The target is UPF0235 protein MSMEG_3845 from Mycolicibacterium smegmatis: MSETVVVRVKPGSRKGPLVETADDGTLTIYVQERAVDGKANAAVTKLLAAHLGVPPSRVELASGATARLKRFRIS

The starting binder is a nanobody, numbered sequentially along its chain: QVQLQESGGGLVQAGGSLRLSCAASGRFSSIFKMGWYRQAPGKERELVATITSGGRTNYADSVRGRFTIARDNAKNTVYLQMNSLNPEDTAVYYCNALIIPSEYKALMEYWGQGTQVTVSS

Here is the predicted structure of the unmutated complex.
Amino acid sequence: MSETVVVRVKPGSRKGPLVETADDGTLTIYVQERAVDGKANAAVTKLLAAHLGVPPSRVELASGATARLKRFRIS
Amino acid sequence: QVQLQESGGGLVQAGGSLRLSCAASGRFSSIFKMGWYRQAPGKERELVATITSGGRTNYADSVRGRFTIARDNAKNTVYLQMNSLNPEDTAVYYCNALIIPSEYKALMEYWGQGTQVTVSS
Repeated sequence: MSETVVVRVKPGSRKGPLVETADDGTLTIYVQERAVDGKANAAVTKLLAAHLGVPPSRVELASGATARLKRFRIS
Repeated sequence: QVQLQESGGGLVQAGGSLRLSCAASGRFSSIFKMGWYRQAPGKERELVATITSGGRTNYADSVRGRFTIARDNAKNTVYLQMNSLNPEDTAVYYCNALIIPSEYKALMEYWGQGTQVTVSS
């Protein structure tokens, strides 16, 4: 059984790299990479893996590649 | 580690009732929201009902007035009371929950294995 995390992504942000946990437990991940450059998802994956304490190879974007709200599978 | 276990599905005559249960188990700090989705053959999975930890409910229009969702926070269990069932309610019903597991400091989405509900005419 794999686990899925739902993450709000803020690309093109000077606050990045940063992971914030909202009051309800949802993660917001800020990256400086812009969505149009195609590199934001990779940067988010790296930060998410570090926050969760797992190797990046266990973290995979499952859905929302073009959306600000993305789902990542943890294998 | 966190698991959702459904029960209560089965075969029922049109006009009848069923009560589904879903219990969350494992190590976690909180359950933010629990709910039920369903999927009939050849259709996409659709929302049926949700309930937050604070008791706020939401229902699909197709079940409003017939189904009632309730939550027992002490048992980490959600129930779906299904009344006035008709054949269009036939589907696999899936428990869904948003939970902060102890291992990760993040809100995670979990699904049960599903329980079959069949309504005969």

All structures and outcomes here were computed, and none has been tested experimentally.

## Candidate 1

Y104N/K105Y/M108V/E109Q, all in the binder's CDR3, ranked far lower than the starting baseline. Y104 had packed against target L52 and V54, K105 had made a backbone hydrogen bond to H51, and M108 had covered the E3–V5 strand. E109 had paired its backbone with target T4 and formed a salt bridge with R71. The candidate could not be placed reliably, perhaps because it gave up hydrophobic bulk and charge together.

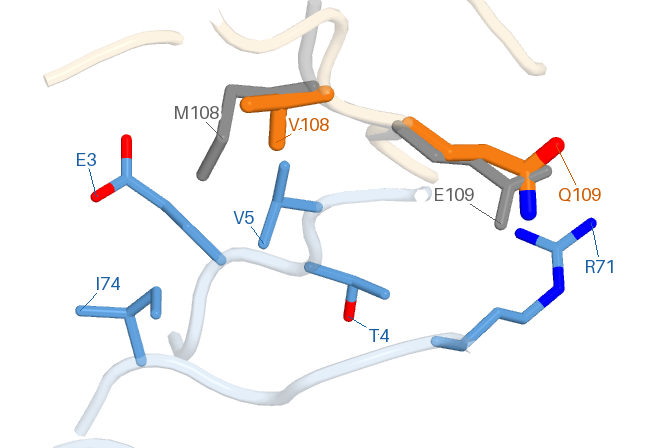
M108V and E109Q laid onto the earlier pose near target E3, T4, V5 and R71, with old side chains gray, new ones orange and target residues blue. Each close-up shows one of several predicted models, with close polar atoms joined by dashes; the description keeps to bonds found in a majority of the models.

## Candidate 2

F32I/K105R/L107F/Y110E was predicted to be very damaging. In the baseline, CDR1 residue F32 rested on target D24, L107 paired its backbone with G25, and Y110 hydrogen-bonded to E3. No convincing pose emerged. A glutamate at 110 might be repelled by E3, though any of the changes could have contributed.

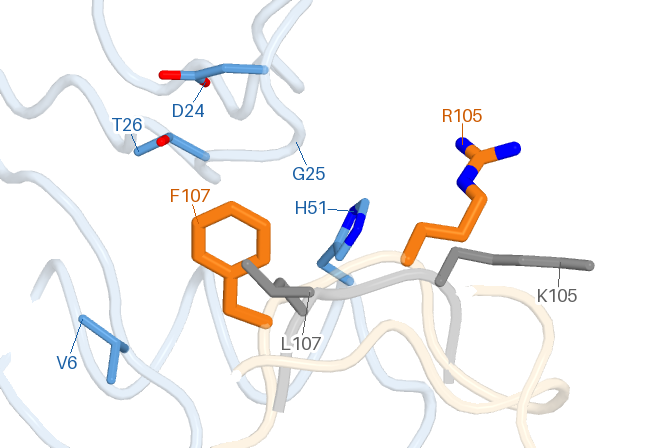
L107F and K105R near target V6, D24, G25, T26 and H51.

## Candidate 3

S102A left predicted binding about the same. Neither side chain at this CDR3 position made lasting contact with the target, so the hydroxyl appeared dispensable. The baseline stayed as it was.

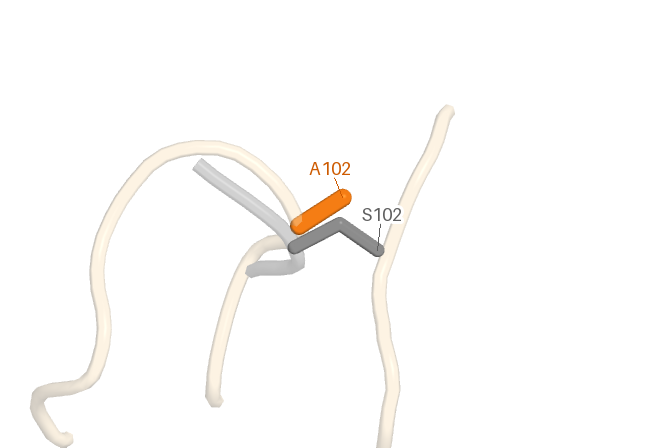
S102A, with no target residue close enough to draw.

## Candidate 4

With P101N, predicted binding was much stronger. Neither residue touched the target steadily, but the surrounding CDR3 contacts shifted. Binder Y104 left target V54, packed on I74, and gained hydrogen bonds to E3 and, through backbone, H51. Binder E103 no longer sat near the like charge of target E3, while L107 lost its backbone bond with G25. Removing the rigid proline probably let the loop settle more comfortably. This became the baseline.

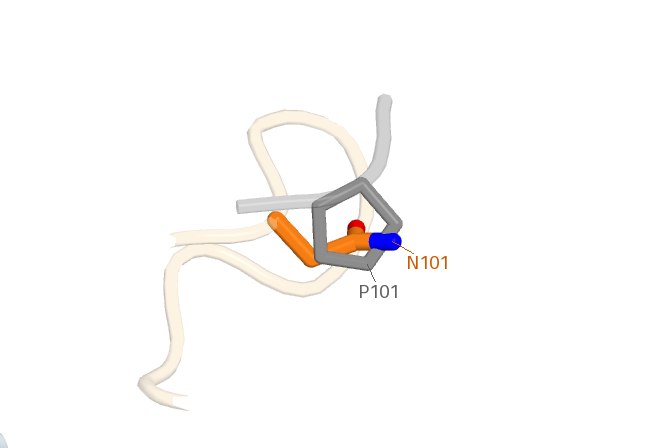
P101N, with no target residue within drawing range.

## Candidate 5

The calculation strongly disfavored L98I/Y104L/A106S/E109G. The binder took a different pose, with I98 against target L27, where A106 had been, and S106 only grazing V5 and V6. L104 kept none of the tyrosine's contacts, and G109 paired with target G25, abandoning T4 and R71. Losing both the aromatic ring and the salt bridge may have unseated the loop.

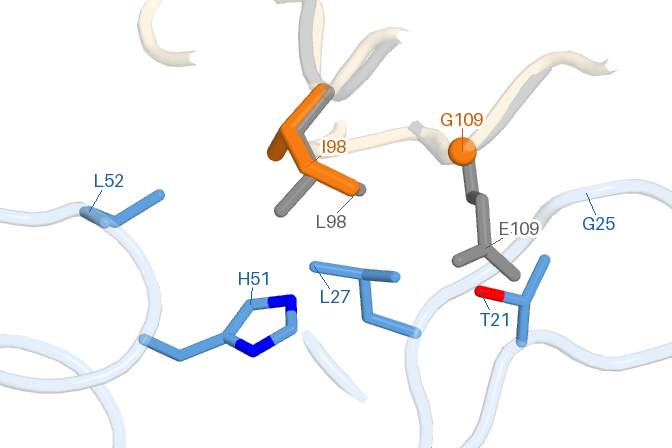
E109G and L98I, with the old binder laid onto the new pose, near target T21, G25, L27, H51 and L52.

## Candidate 6

S29T/F32N/N58K/S102A ranked higher and was carried forward. Positions 29 in CDR1, 58 in CDR2 and 102 in CDR3 had no persistent target contact before or after. N32 only brushed target D24, where F32 had packed. A small polar residue may suit that acidic loop better than a phenyl ring, but the contacts do not explain the gain.

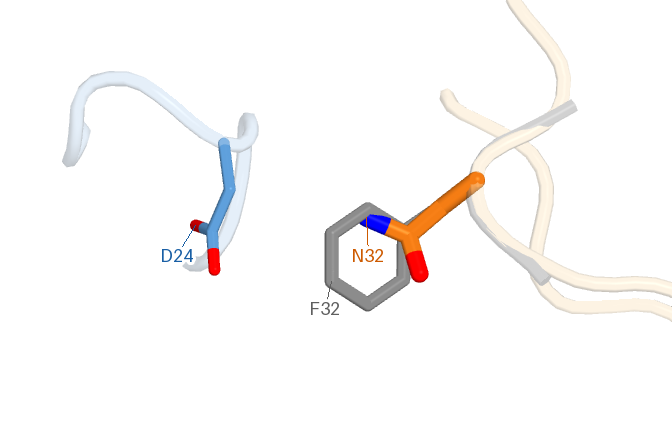
F32N beside target D24.

## Candidate 7

E109Q weakened predicted binding. The glutamine kept the backbone pairing with target T4, but the salt bridge to R71 became a neutral hydrogen bond. New contacts from binder I100 to D24 and from L107 to G25 did not compensate. Since the side chains are nearly the same shape, the negative charge was probably what mattered, and E109 stayed.

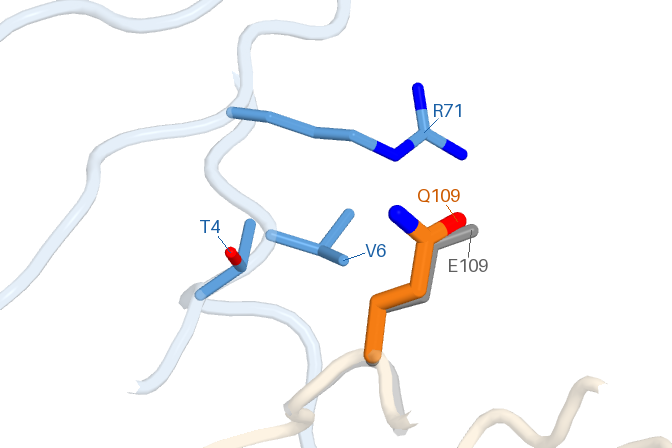
E109Q with target T4, V6 and R71.

## Candidate 8

L98I/E109R was computed to be highly unfavorable. The pose changed, with R109 leaving target T4 and R71 to pair its backbone with V19 and T21 and pack on E20. I98 lost the leucine's marginal contact with V6. An arginine facing target R71 would be repelled, which could explain the move.

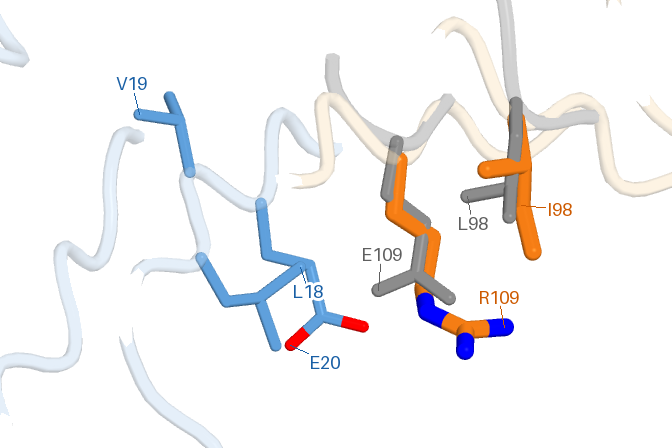
E109R and L98I, with the old binder laid onto the new pose, near target L18, V19 and E20.

## Candidate 9

I99L/M108F was predicted to be advantageous and became the baseline. Position 99 stayed clear of the target, while F108 kept the methionine's packing on E3, T4 and V5 and also reached I74. Binder N101 and Y110 gained hydrogen bonds to target E3, and Y104 gave up its bonds to E3 and H51 and returned to V54. The ring plausibly filled the hydrophobic patch better, although M108F was never tried alone.

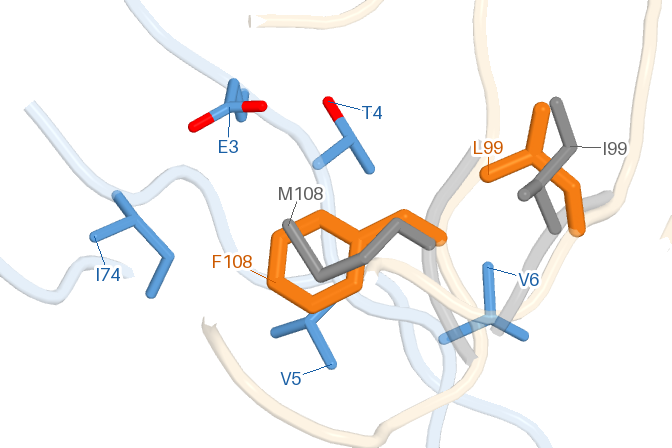
M108F and I99L with target E3, T4, V5, V6 and I74.

## Candidate 10

Predicted binding was far weaker for N32E/I100L/F108W/Y110D, which yielded no dependable pose. In the baseline, N32 hydrogen-bonded to the backbone of target D24, I100 packed on G25, and Y110 bonded to E3. The changes would set carboxylates beside both D24 and E3, and tryptophan might overfill the space at 108. These effects could not be separated.

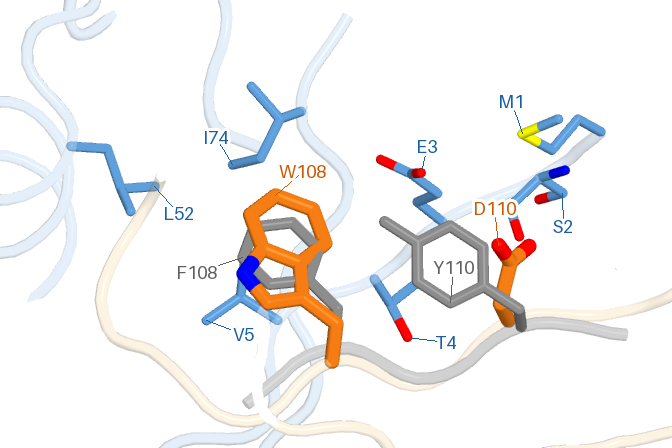
F108W and Y110D near target M1 to V5, L52 and I74.

## Candidate 11

L107F/E109L ranked far below the baseline. L107 had been packing on target V6 and T26 and pairing its backbone with V6, while E109 paired with T4, so together they held CDR3 along the target's strand. The prediction settled on no clear pose. Leucine cannot form the R71 salt bridge, and phenylalanine may have crowded the neighboring site.

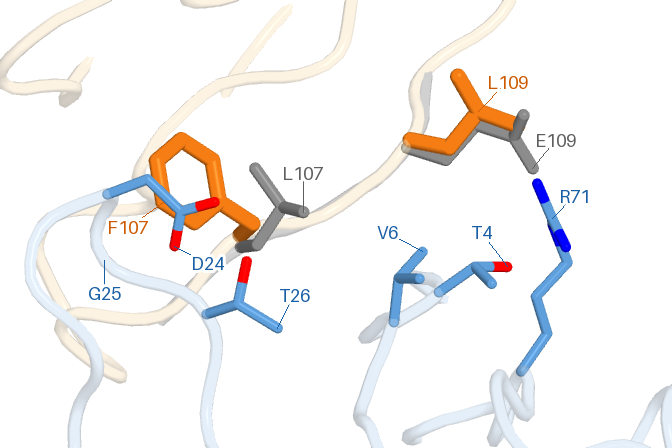
L107F and E109L laid onto the earlier pose near target T4, V6, D24 to T26 and R71.

## Candidate 12

Y104L/Y110L was strongly disfavored by the calculation. L104 packed on target I74 in place of L52 and V54. L110 still lay against E3 but could not hydrogen-bond to it, and binder N101 lost its bond to E3 too. Hydrophobicity alone seemed insufficient to replace the reach and hydroxyls of this pair of tyrosines.

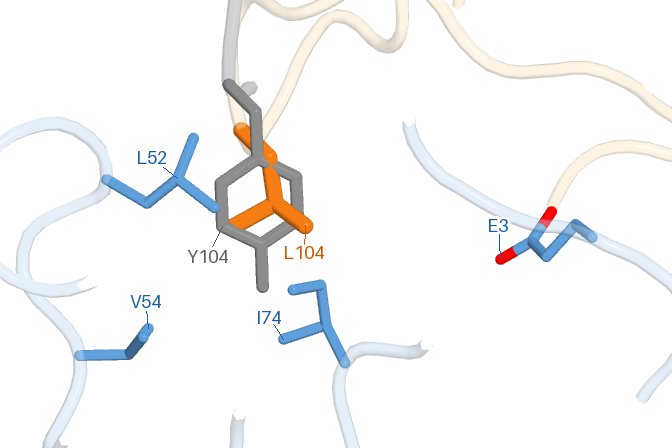
Y104L with target E3, L52, V54 and I74.

## Candidate 13

I100P/Y104E/A106M/L107I ranked much lower. It replaced the binder residues resting on target G25, L52 and V54, L27, and V6 and T26, respectively, and the resulting pose was too uncertain to read. A charge facing the hydrophobic L52 and V54, or a proline constraining the loop, could each have been costly.

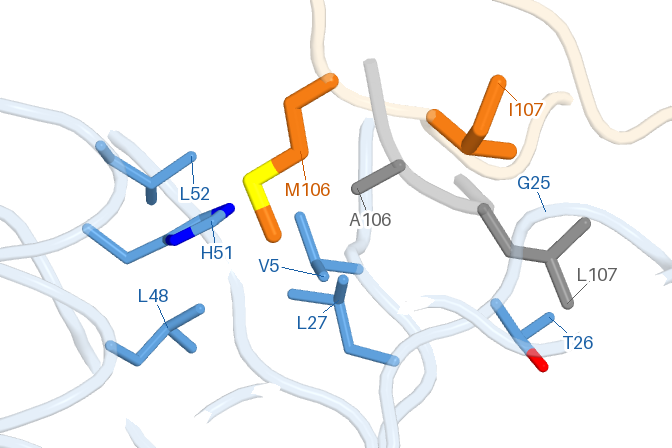
A106M and L107I near target V5, G25 to L27, L48, H51 and L52.

## Candidate 14

A106Y was computed to be unfavorable. Alanine had packed only on target L27, whereas tyrosine also reached T21, H51 and L52 and hydrogen-bonded to H51. Elsewhere, binder L107 gained contact with G25, but I100 lost it, Y104 lost V54, and E103 again approached the like charge of target E3. The large ring apparently made its contacts at the expense of the rest of the loop, so A106 was kept.

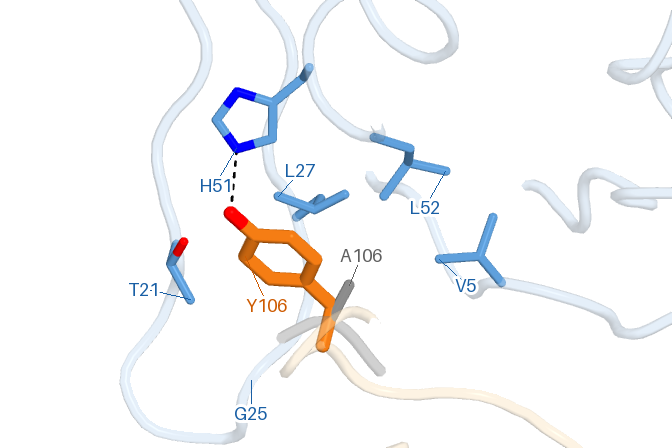
A106Y with target V5, T21, G25, L27, H51 and L52.

## Candidate 15

I100W/N101H made predicted binding much weaker. W100 added target T21 to the packing on G25, but H101 only skimmed E3, where asparagine had hydrogen-bonded. Binder Y104 and K105 gained backbone bonds to H51, while Y104 lost V54 and L107 shifted its packing from V6 to G25. The added bulk may have pushed CDR3 off its hydrophobic contacts.

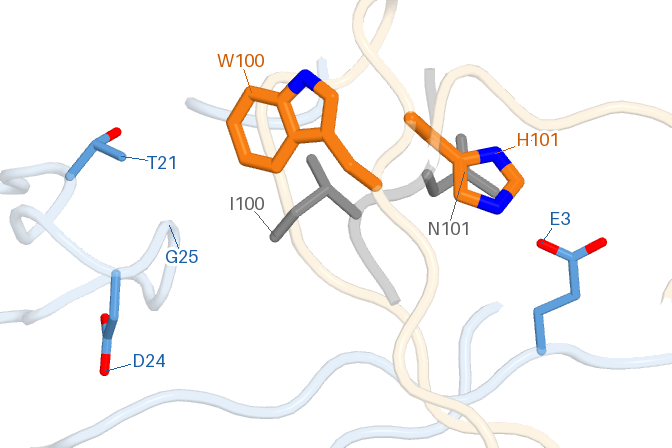
I100W and N101H with target E3, T21, D24 and G25.

## Candidate 16

The calculation ranked I100V/N101Y/K105R/Y110W far lower. V100 left target G25 for a faint contact with D24, and neither Y101 nor W110 kept a hydrogen bond to E3. R105 and Y104 gained backbone bonds to H51, but packing was lost between Y104 and V54, L107 and V6, and F108 and T4. Again, bonds to H51 seemed a poor trade for the grip on the target's strand.

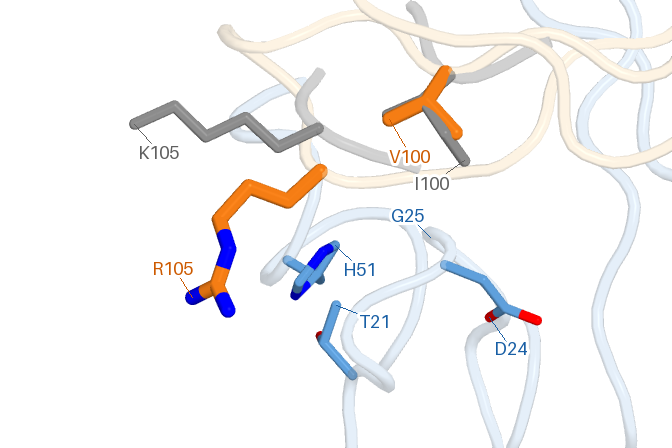
K105R and I100V near target T21, D24, G25 and H51.

## What the predictions favor

The best design was candidate 9, carrying S29T/F32N/N58K/I99L/P101N/S102A/M108F. It ranked far higher than the start and had a confidently predicted interface.

Its sequence is: QVQLQESGGGLVQAGGSLRLSCAASGRFTSINKMGWYRQAPGKERELVATITSGGRTKYADSVRGRFTIARDNAKNTVYLQMNSLNPEDTAVYYCNALLINAEYKALFEYWGQGTQVTVSS

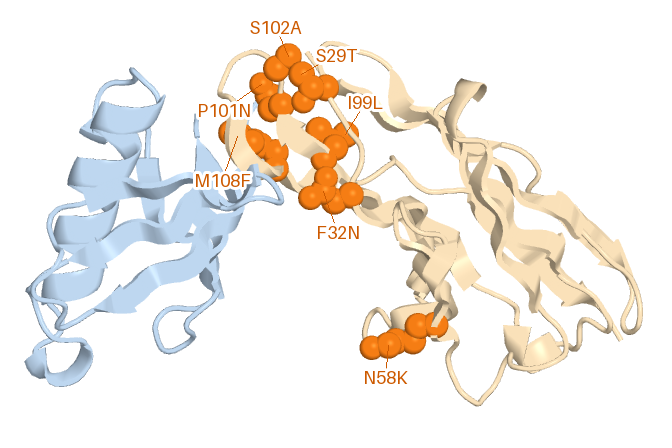
The whole final complex, with the target pale blue, the binder pale orange and side chains that differ from the start as orange spheres.

The predictions favor a CDR3 laid along the target's first strand, with binder positions 107 and 109 pairing their backbones with V6 and T4. Position 109 wants a negative charge for target R71, since even glutamine was worse. Hydrophobic packing comes from L107 on V6 and T26, F108 on E3–V5 and I74, and Y104 on L52 and V54. Position 106, against target L27, did better with alanine than with tyrosine.

Around these, the calculation favors neutral hydrogen-bond donors facing the target's acidic residues: N101 and Y110 at E3, and N32 at the backbone of D24. A medium-sized I100 rests on G25. Single changes support the choices at 101, 106 and 109, while the other preferences are inferred from combined changes and contacts.

The things to avoid are proline at 101, loss of the charge at 109 and, less certainly, acidic side chains beside target E3 or D24 and loss of the tyrosines at 104 and 110. Bulk that adds local contacts while displacing the rest of the loop was also disfavored.